# Side-chain preferences at a nanobody interface with a DUF504 protein

The nanobody studied here covered a surface formed by a protruding loop, neighbouring strands and a short helical stretch on a DUF504 domain-containing protein from a Candidatus Woesearchaeota archaeon. All structures and effects described were computed predictions rather than measurements.

Target sequence: METIVELMNKIKWKEEDKSKFKIAYLDRFKDELQEIKFLDIKEINKFSMIIAMDFGDVEIPLHRIRKVYRDNVCIWKRD

Starting nanobody: QVQLQESGGGLVQAGGSLRLSCAASGNTSGIGGMGWYRQAPGKEREFVAAIYSGGDTFYADSVKGRFTISRDNAKNTVYLQMNSLKPEDTAVYYCASNNYDYWGQGTQVTVSS

This is the structural model for those sequences.
């Protein structure tokens, strides 16, 4: 299975329609994985990503990502 | 790096009030939310309350109506106002951010009968 960094960069540079993709990550305060649209990601760094939220930018470590979806089908996951 | 520091714990009689503070320092940009967990002796750490920078709040059922969480974004500080305290609220209270693995050191709250 490719790494999350490899997959995220593949989506960023090679996909024509990025609107098909969603990312699911762990938030410590919530019981369910939090889903975001790939297009809400402003920046992908070595160890984290910056996500645009209504209230401002939030930094999420990449190790918190648990699933990636394309058209609501899970294409990448880890525990 | 982010450092979280709790304060405001102490001994209080049942029915009383305490206000906890958690100040974040270091590279605090990118924190989306802050909140509180607590751990009583012999029990697992449990969620208490959280507030996000946008103002959304979340509470455990056991504290709704009695505890109020608030945030001062200019100071990177969250507050937990604990009213109508019960002996069951006795625990070490830990501050946390929503996105990082950091914990505070904890502050003891003891509610006597």
């Amino acid at each position: 299975m490719e790494t999350i960094v490899e997959l995220m960069n593949k989506i960023k540079w090679k996909e024509e329609d990025k609107s098909k993709f969603k990312i699911a990550y762990l938030d410590r305060f919530k019981d369910e994985l939090q889903e975001i649209k790939f297009l809400d990601i402003k920046e992908i760094n070595k160890f984290s990503m910056i996500i645009a939220m209504d209230f401002g930018d939030v930094e999420i470590p990449l190790h918190r990502i648990r699933k990636v979806y394309r058209d609501n089908v899970c294409i990448w996951k880890r525990d | 790096q982010v450092q979280l520091q709790e304060s405001g714990g102490g001994l209080v009689q049942a029915g009383g009030s305490l206000r906890l503070s958690c100040a974040a320092s270091g590279n605090t940009s990118g924190i989306g939310g802050m909140g509180w967990y607590r751990q009583a002796p012999g029990k697992e750490r449990e969620f208490v309350a959280a507030i996000y920078s946008g103002g959304d709040t979340f509470y455990a059922d056991s504290v709704k109506g009695r505890f109020t969480i608030s945030r001062d974004n200019a100071k990177n500080t969250v507050y937990l106002q604990m009213n109508s305290l019960k002996p069951e609220d006795t625990a070490v209270y830990y501050c946390a951010s929503n996105n990082y693995d950091y914990w505070g050191q904890g502050t003891q709250v003891t509610v006597s009968s």

Numbering runs sequentially along each chain, not by an antibody scheme, and all changes were in the binder. Initially, binder Y37, F47, A50, Y52 and N98 surrounded target F29, W103 lay against target R28, and Y100 reached target E59 and P61. Each variant was built on, and compared with, the best design so far, called the current lead.

## Around the target's D27–K30 loop

S53L+F58L altered two CDR2 residues, S53 lying against target F55 and F58 against target K30. The variant was predicted to outperform the starting design and became the current lead. L53 touched target F55 and G56, L58 touched both F29 and K30, and binder D101 gained a hydrogen bond to target H63. Broader nonpolar contact may have helped, although neither change was isolated.

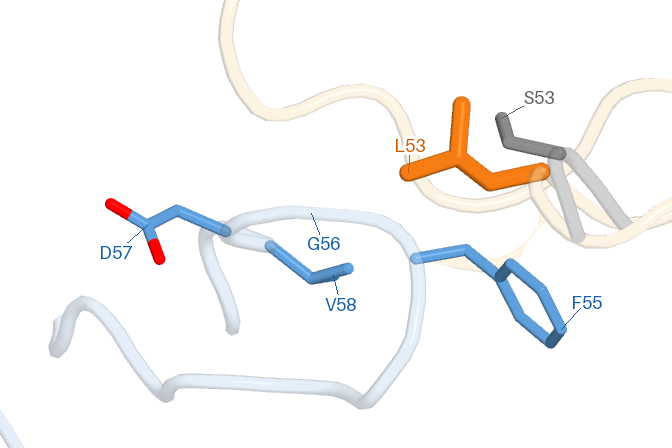
S53L beside target F55, G56, D57 and V58, with the old side chain gray, the new one orange and target residues blue. The close-ups each come from a single predicted structure, whose polar contacts are dashed; the discussion ignores those that don't recur across predictions.

L53N+N98L replaced the leucine on target F55 and G56 and a CDR3 asparagine that packed on target F29, its backbone bonded to R64. The pair appeared to help predicted binding, and both changes were retained. N53 only grazed target F55, L98 kept the asparagine's contacts, and Y100 and Y102 lost backbone hydrogen bonds. These contacts did not explain the gain, though leucine plausibly suits an aromatic neighbour better than an amide does.

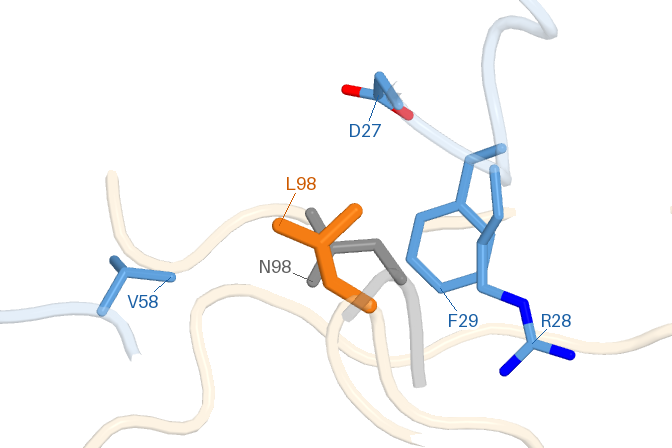
N98L near target D27, R28, F29 and V58.

G30D+A96Y enlarged G30, which shared a backbone hydrogen bond with target E59, and A96, which grazed target R28 and F29. The expected effect was much weaker binding, and the pair was discarded. No reliable complex was obtained. Aspartate may have been repelled by target E59, or tyrosine may have crowded the loop.

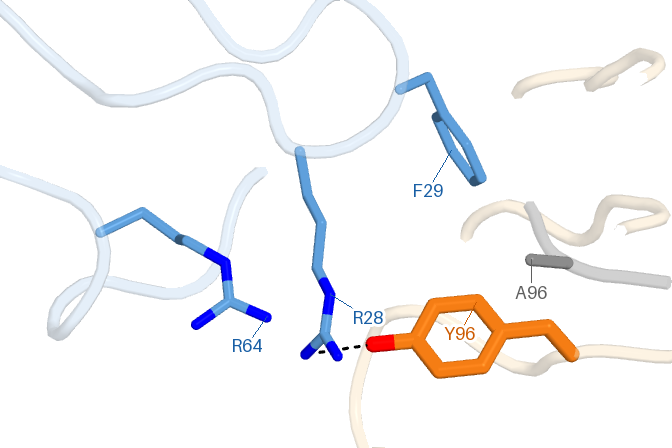
A96Y near target R28, F29 and R64.

G35I added a branched side chain where glycine had only brushed target F29. Relative to the current lead, it was predicted to bind far worse and was dropped. The binder could not be placed with confidence, perhaps because isoleucine filled space needed by the target's ring.

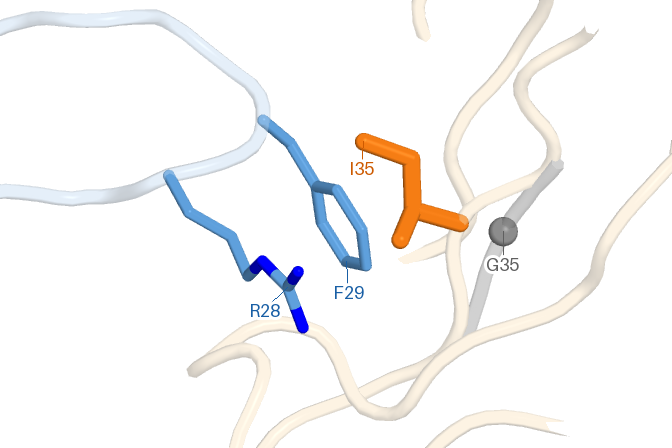
G35I laid onto the earlier design's pose, with target R28 and F29.

L58F restored the original residue where leucine touched target F29 and K30. The variant was predicted to match the current lead, so leucine stayed. Phenylalanine made the same contacts, suggesting that either hydrophobic side chain could cover the ring and the lysine's aliphatic stem.

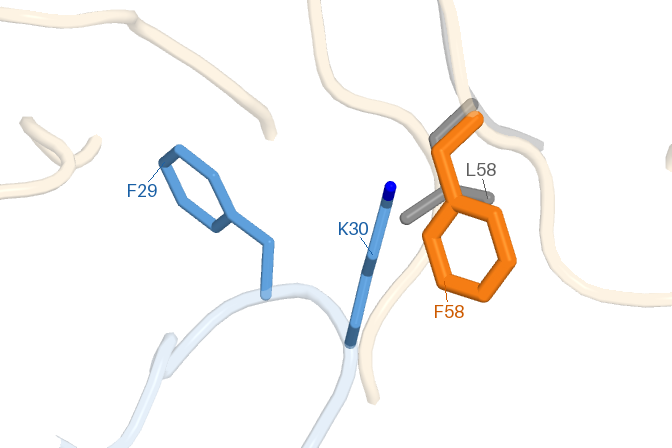
L58F beside target F29 and K30.

Y52V+L58I altered that leucine together with Y52, which hydrogen-bonded to target D27 and packed on D27, F29 and K30. The pair appeared to hurt predicted binding severely and was rejected. No dependable binding arrangement emerged. Valine lacks tyrosine's reach and hydroxyl, but isoleucine's different branching could also have contributed.

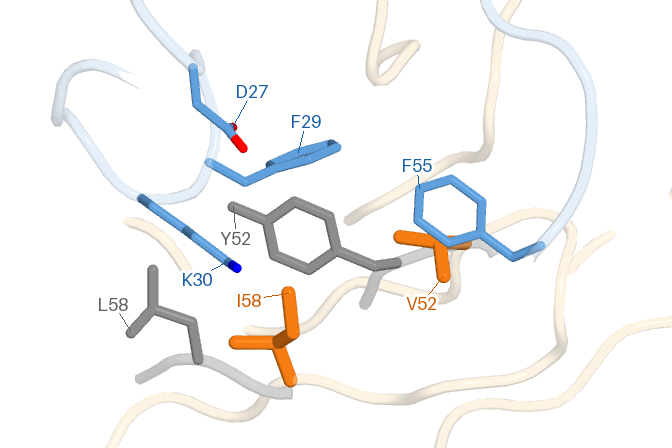
Y52V and L58I near target D27, F29, K30 and F55.

Y52P+N53G replaced the same tyrosine and the asparagine that skimmed target F55. Binding was expected to weaken greatly, and neither change was kept. The complex was too uncertain to assign contacts. Besides removing the tyrosine's interactions, a proline followed by glycine may have reshaped CDR2.

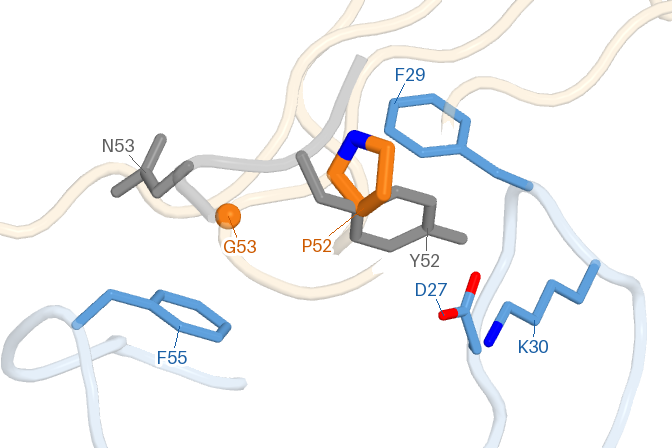
Y52P and N53G laid onto the earlier design's pose, with target D27, F29, K30 and F55.

G33T altered another CDR1 glycine in marginal contact with target F29. Against the current lead, its predicted binding was far poorer, and it was set aside. No reliable placement was found. Even threonine may have been too bulky here, or the loop may have needed a backbone conformation that favors glycine.

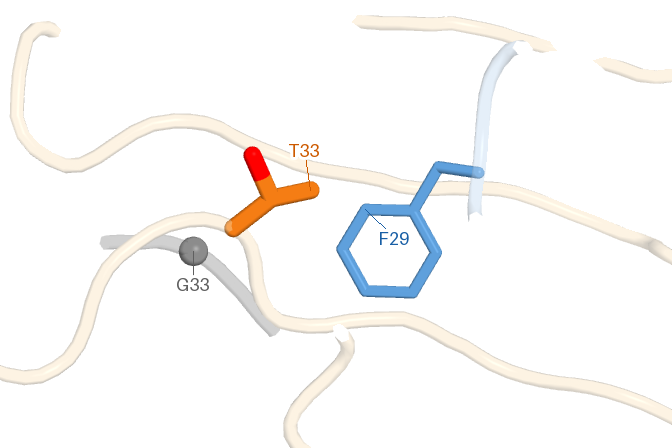
G33T laid onto the earlier design's pose, with target F29.

## CDR3, the target strands and the adjoining loop

N99Y replaced an asparagine that lay against target E59 and hydrogen-bonded to its backbone. The variant was predicted to surpass the current lead and took its place. Y99 packed on target Y25, V58, I60 and R64, with its backbone bonded to R64. The ring probably covered a largely hydrophobic patch that asparagine had left unused. Nearby, Y100 gained contact with target P61, while the L98 backbone and D101 shifted from target R64 and H63 to R28, D101 forming a salt bridge.

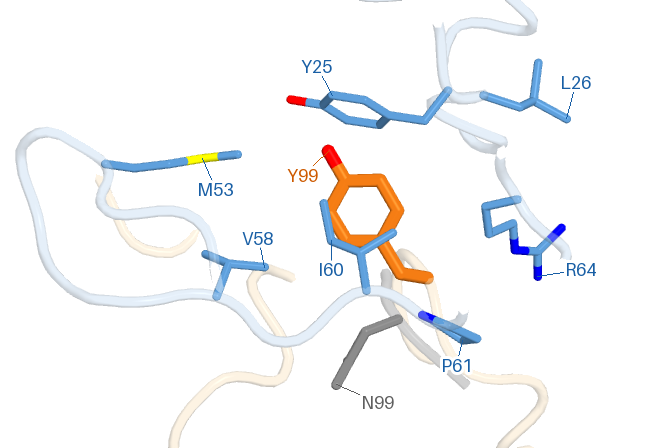
N99Y among target Y25, L26, M53, V58, I60, P61 and R64.

L58S+L98V shortened two leucines that packed on target F29, with L58 also touching K30 and the L98 backbone bonded to R28. The pair appeared highly damaging to predicted binding and was not retained. No trustworthy complex resulted. Both changes probably withdrew nonpolar surface from the target's ring, but their effects could not be separated.

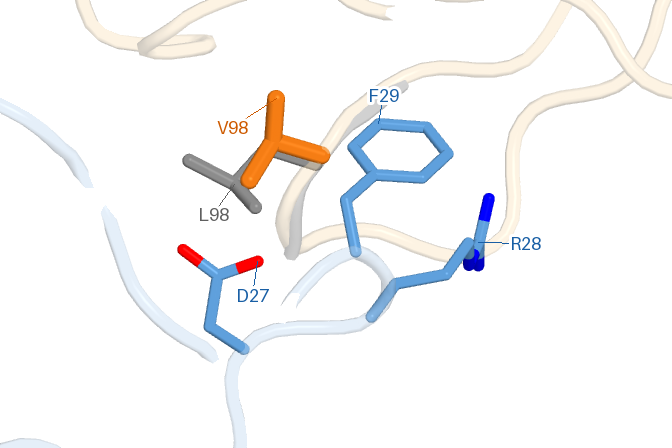
L98V near target D27, R28 and F29.

Y99M+Y100L replaced the tyrosine on the hydrophobic patch and its neighbour, which packed on target E59 and P61 and hydrogen-bonded to E59 and R28. Weaker binding was expected, and both tyrosines were kept. M99 packed on target E59 instead of the patch, L100 made only backbone hydrogen bonds, and D101 lost its salt bridge. Although L98 gained contact with target I60, the aliphatic side chains apparently could not replace the rings.

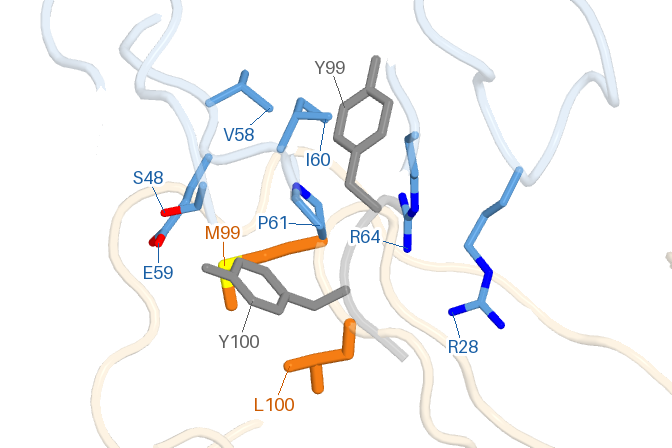
Y99M and Y100L near target R28, S48, V58, E59, I60, P61 and R64.

G35Q+Y52S altered the glycine bordering target F29 and the tyrosine spanning target D27, F29 and K30. Relative to the current lead, the variant was predicted to bind far worse and was discarded. Its position on the target was unresolved. Crowding by glutamine and loss of the aromatic ring were both plausible causes, consistent with earlier variants at these sites.

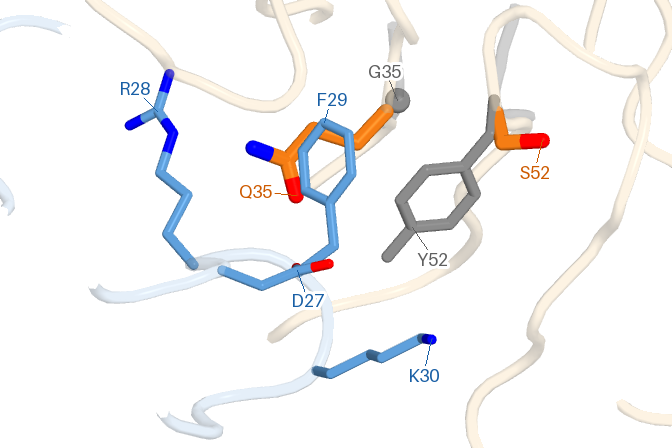
G35Q and Y52S laid onto the earlier design's pose, with target D27, R28, F29 and K30.

L58V shortened the leucine against target F29 and K30. The current lead was predicted to remain by far the better binder and was kept. V58 of the binder still touched target K30 but no longer F29. Since leucine and phenylalanine had both been tolerated, valine was probably too short or branched too close to the backbone.

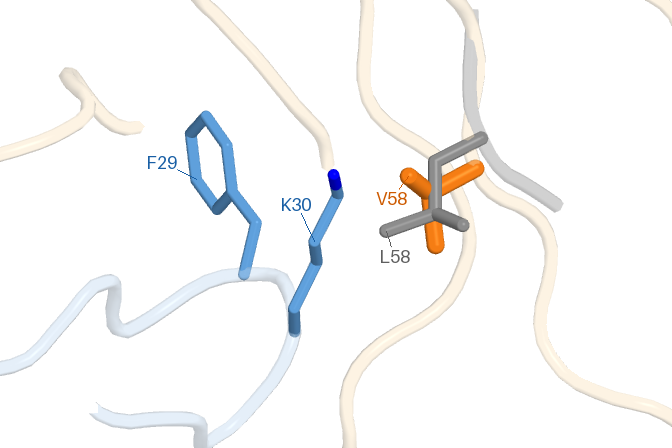
L58V beside target F29 and K30.

Y100S removed the ring that lay on target E59 and P61 and hydrogen-bonded to E59. It appeared to hurt predicted binding and was dropped. S100 made only backbone hydrogen bonds, to target R28 and R64, and D101 exchanged its salt bridge for a hydrogen bond to target H63. Tyrosine therefore seemed to supply both packing and polar reach, and perhaps helped position CDR3.

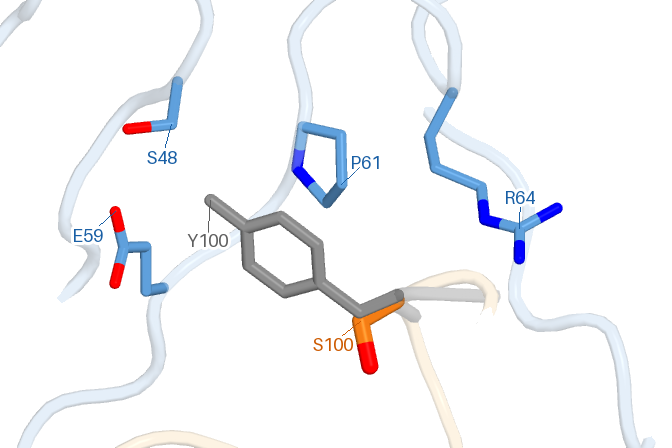
Y100S near target S48, E59, P61 and R64.

L98M+Y100I changed the leucine on target F29 and the tyrosine on target E59 and P61. Binding was expected to fall sharply, and the pair was rejected. M98 still touched target F29, but I100 packed only on R64, Y99 lost its backbone hydrogen bond, and the D101 salt bridge disappeared. Losing Y100 probably contributed, though methionine's share remained unknown.

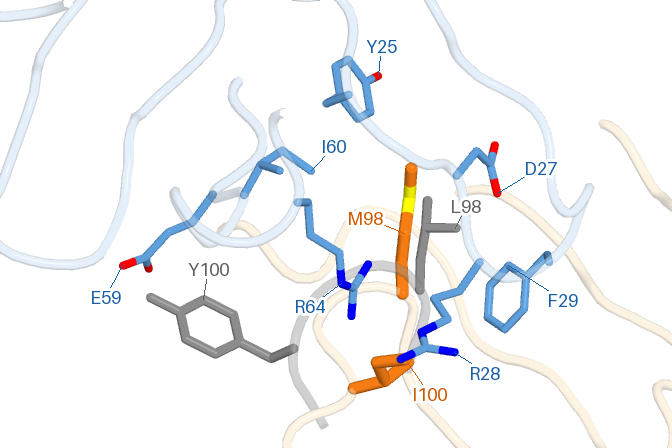
L98M and Y100I near target Y25, D27, R28, F29, E59, I60 and R64.

## Residues bordering target F29 and R28

A50G removed a methyl group that packed on target F29. Relative to the current lead, the variant was predicted to bind better, and it became the new lead. G50 scarcely touched the ring, and Y52 lost its contact with target K30. The contacts offered no explanation, although extra room may have let the target loop settle more comfortably.

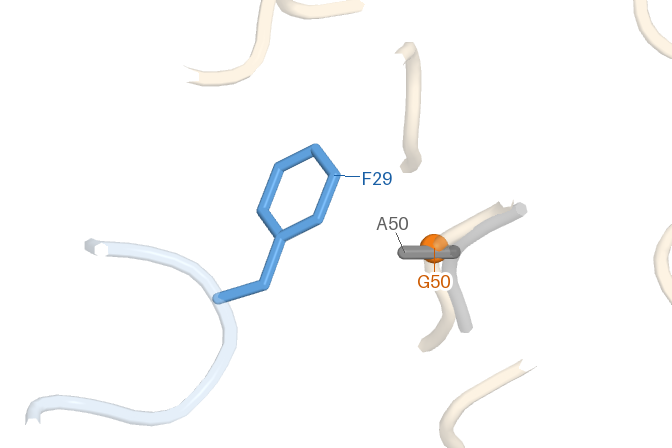
A50G beside target F29.

I31R+L58F altered an isoleucine that grazed target V58 and the leucine on target F29 and K30. The current lead was predicted to outperform this variant by a wide margin and was retained. R31 formed a salt bridge with target E59, and F58 kept the leucine's contacts. However, Y100 shifted its hydrogen bond to the backbone of E59, Y37 lost its packing on target F29, and L98 lost its bond to target R28. Because L58F had been neutral in an earlier background, arginine was the likelier cause, possibly by competing for E59.

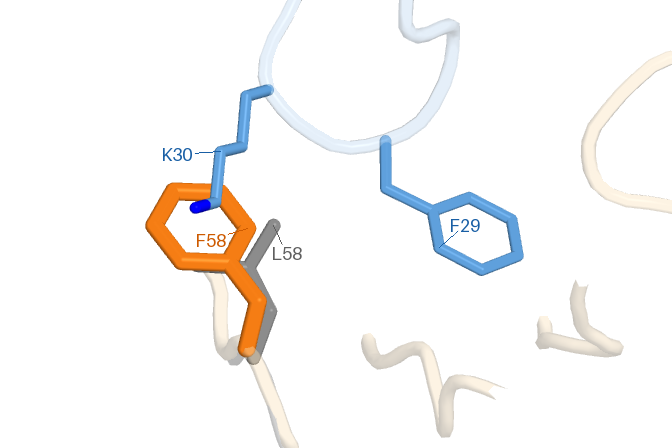
L58F near target F29 and K30.

S97Q lengthened a serine whose backbone hydrogen-bonded to target R28. The change appeared to hurt predicted binding and was not adopted. Q97 kept that bond, but both the L98 backbone bond and the D101 salt bridge to R28 were lost, suggesting that the larger side chain disturbed the fit around the arginine.

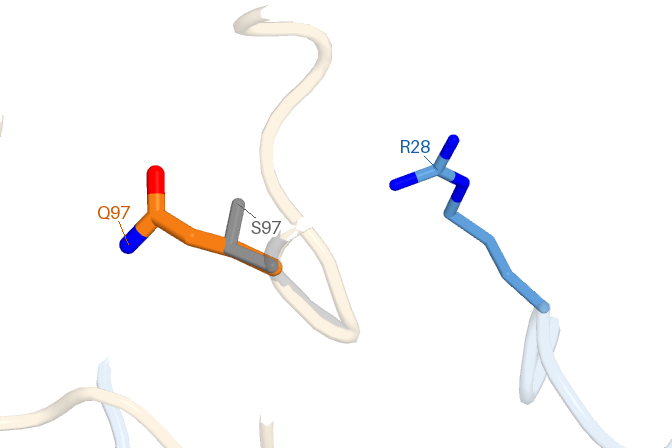
S97Q beside target R28.

## What the target wants from a binder

The best design carried A50G+S53N+F58L+N98L+N99Y. Its interface was modelled with confidence, and it was predicted to bind far better than the starting nanobody.

Final nanobody: QVQLQESGGGLVQAGGSLRLSCAASGNTSGIGGMGWYRQAPGKEREFVAGIYNGGDTLYADSVKGRFTISRDNAKNTVYLQMNSLKPEDTAVYYCASLYYDYWGQGTQVTVSS

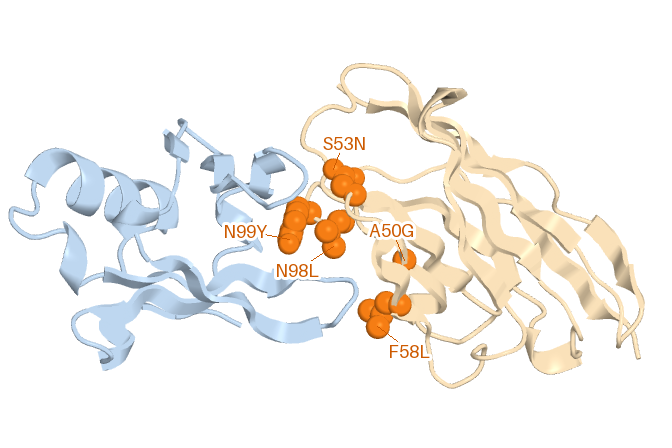
The whole final complex, with the target pale blue, the binder pale orange and side chains that differ from the start as orange spheres.

The predictions favored a hydrophobic but uncrowded enclosure for target F29, formed by binder Y37, F47, Y52, L58 and L98, with glycine at 33, 35 and 50. Position 58 accepted leucine or phenylalanine. Y52 also hydrogen-bonded to target D27, and every variant replacing it fared badly, though always alongside another change.

In CDR3, the predictions favored tyrosine at 99 for the patch of target Y25, V58 and I60, and tyrosine at 100 for target E59 and P61. A small residue was preferred at 97, beside the network in which backbone groups and W103 held target R28 and D101 formed salt bridges with R28 and R64. They argued against bulk at the glycines bordering target F29, valine at 58, loss of the interface tyrosines and, less certainly, arginine at 31, even though it added a salt bridge.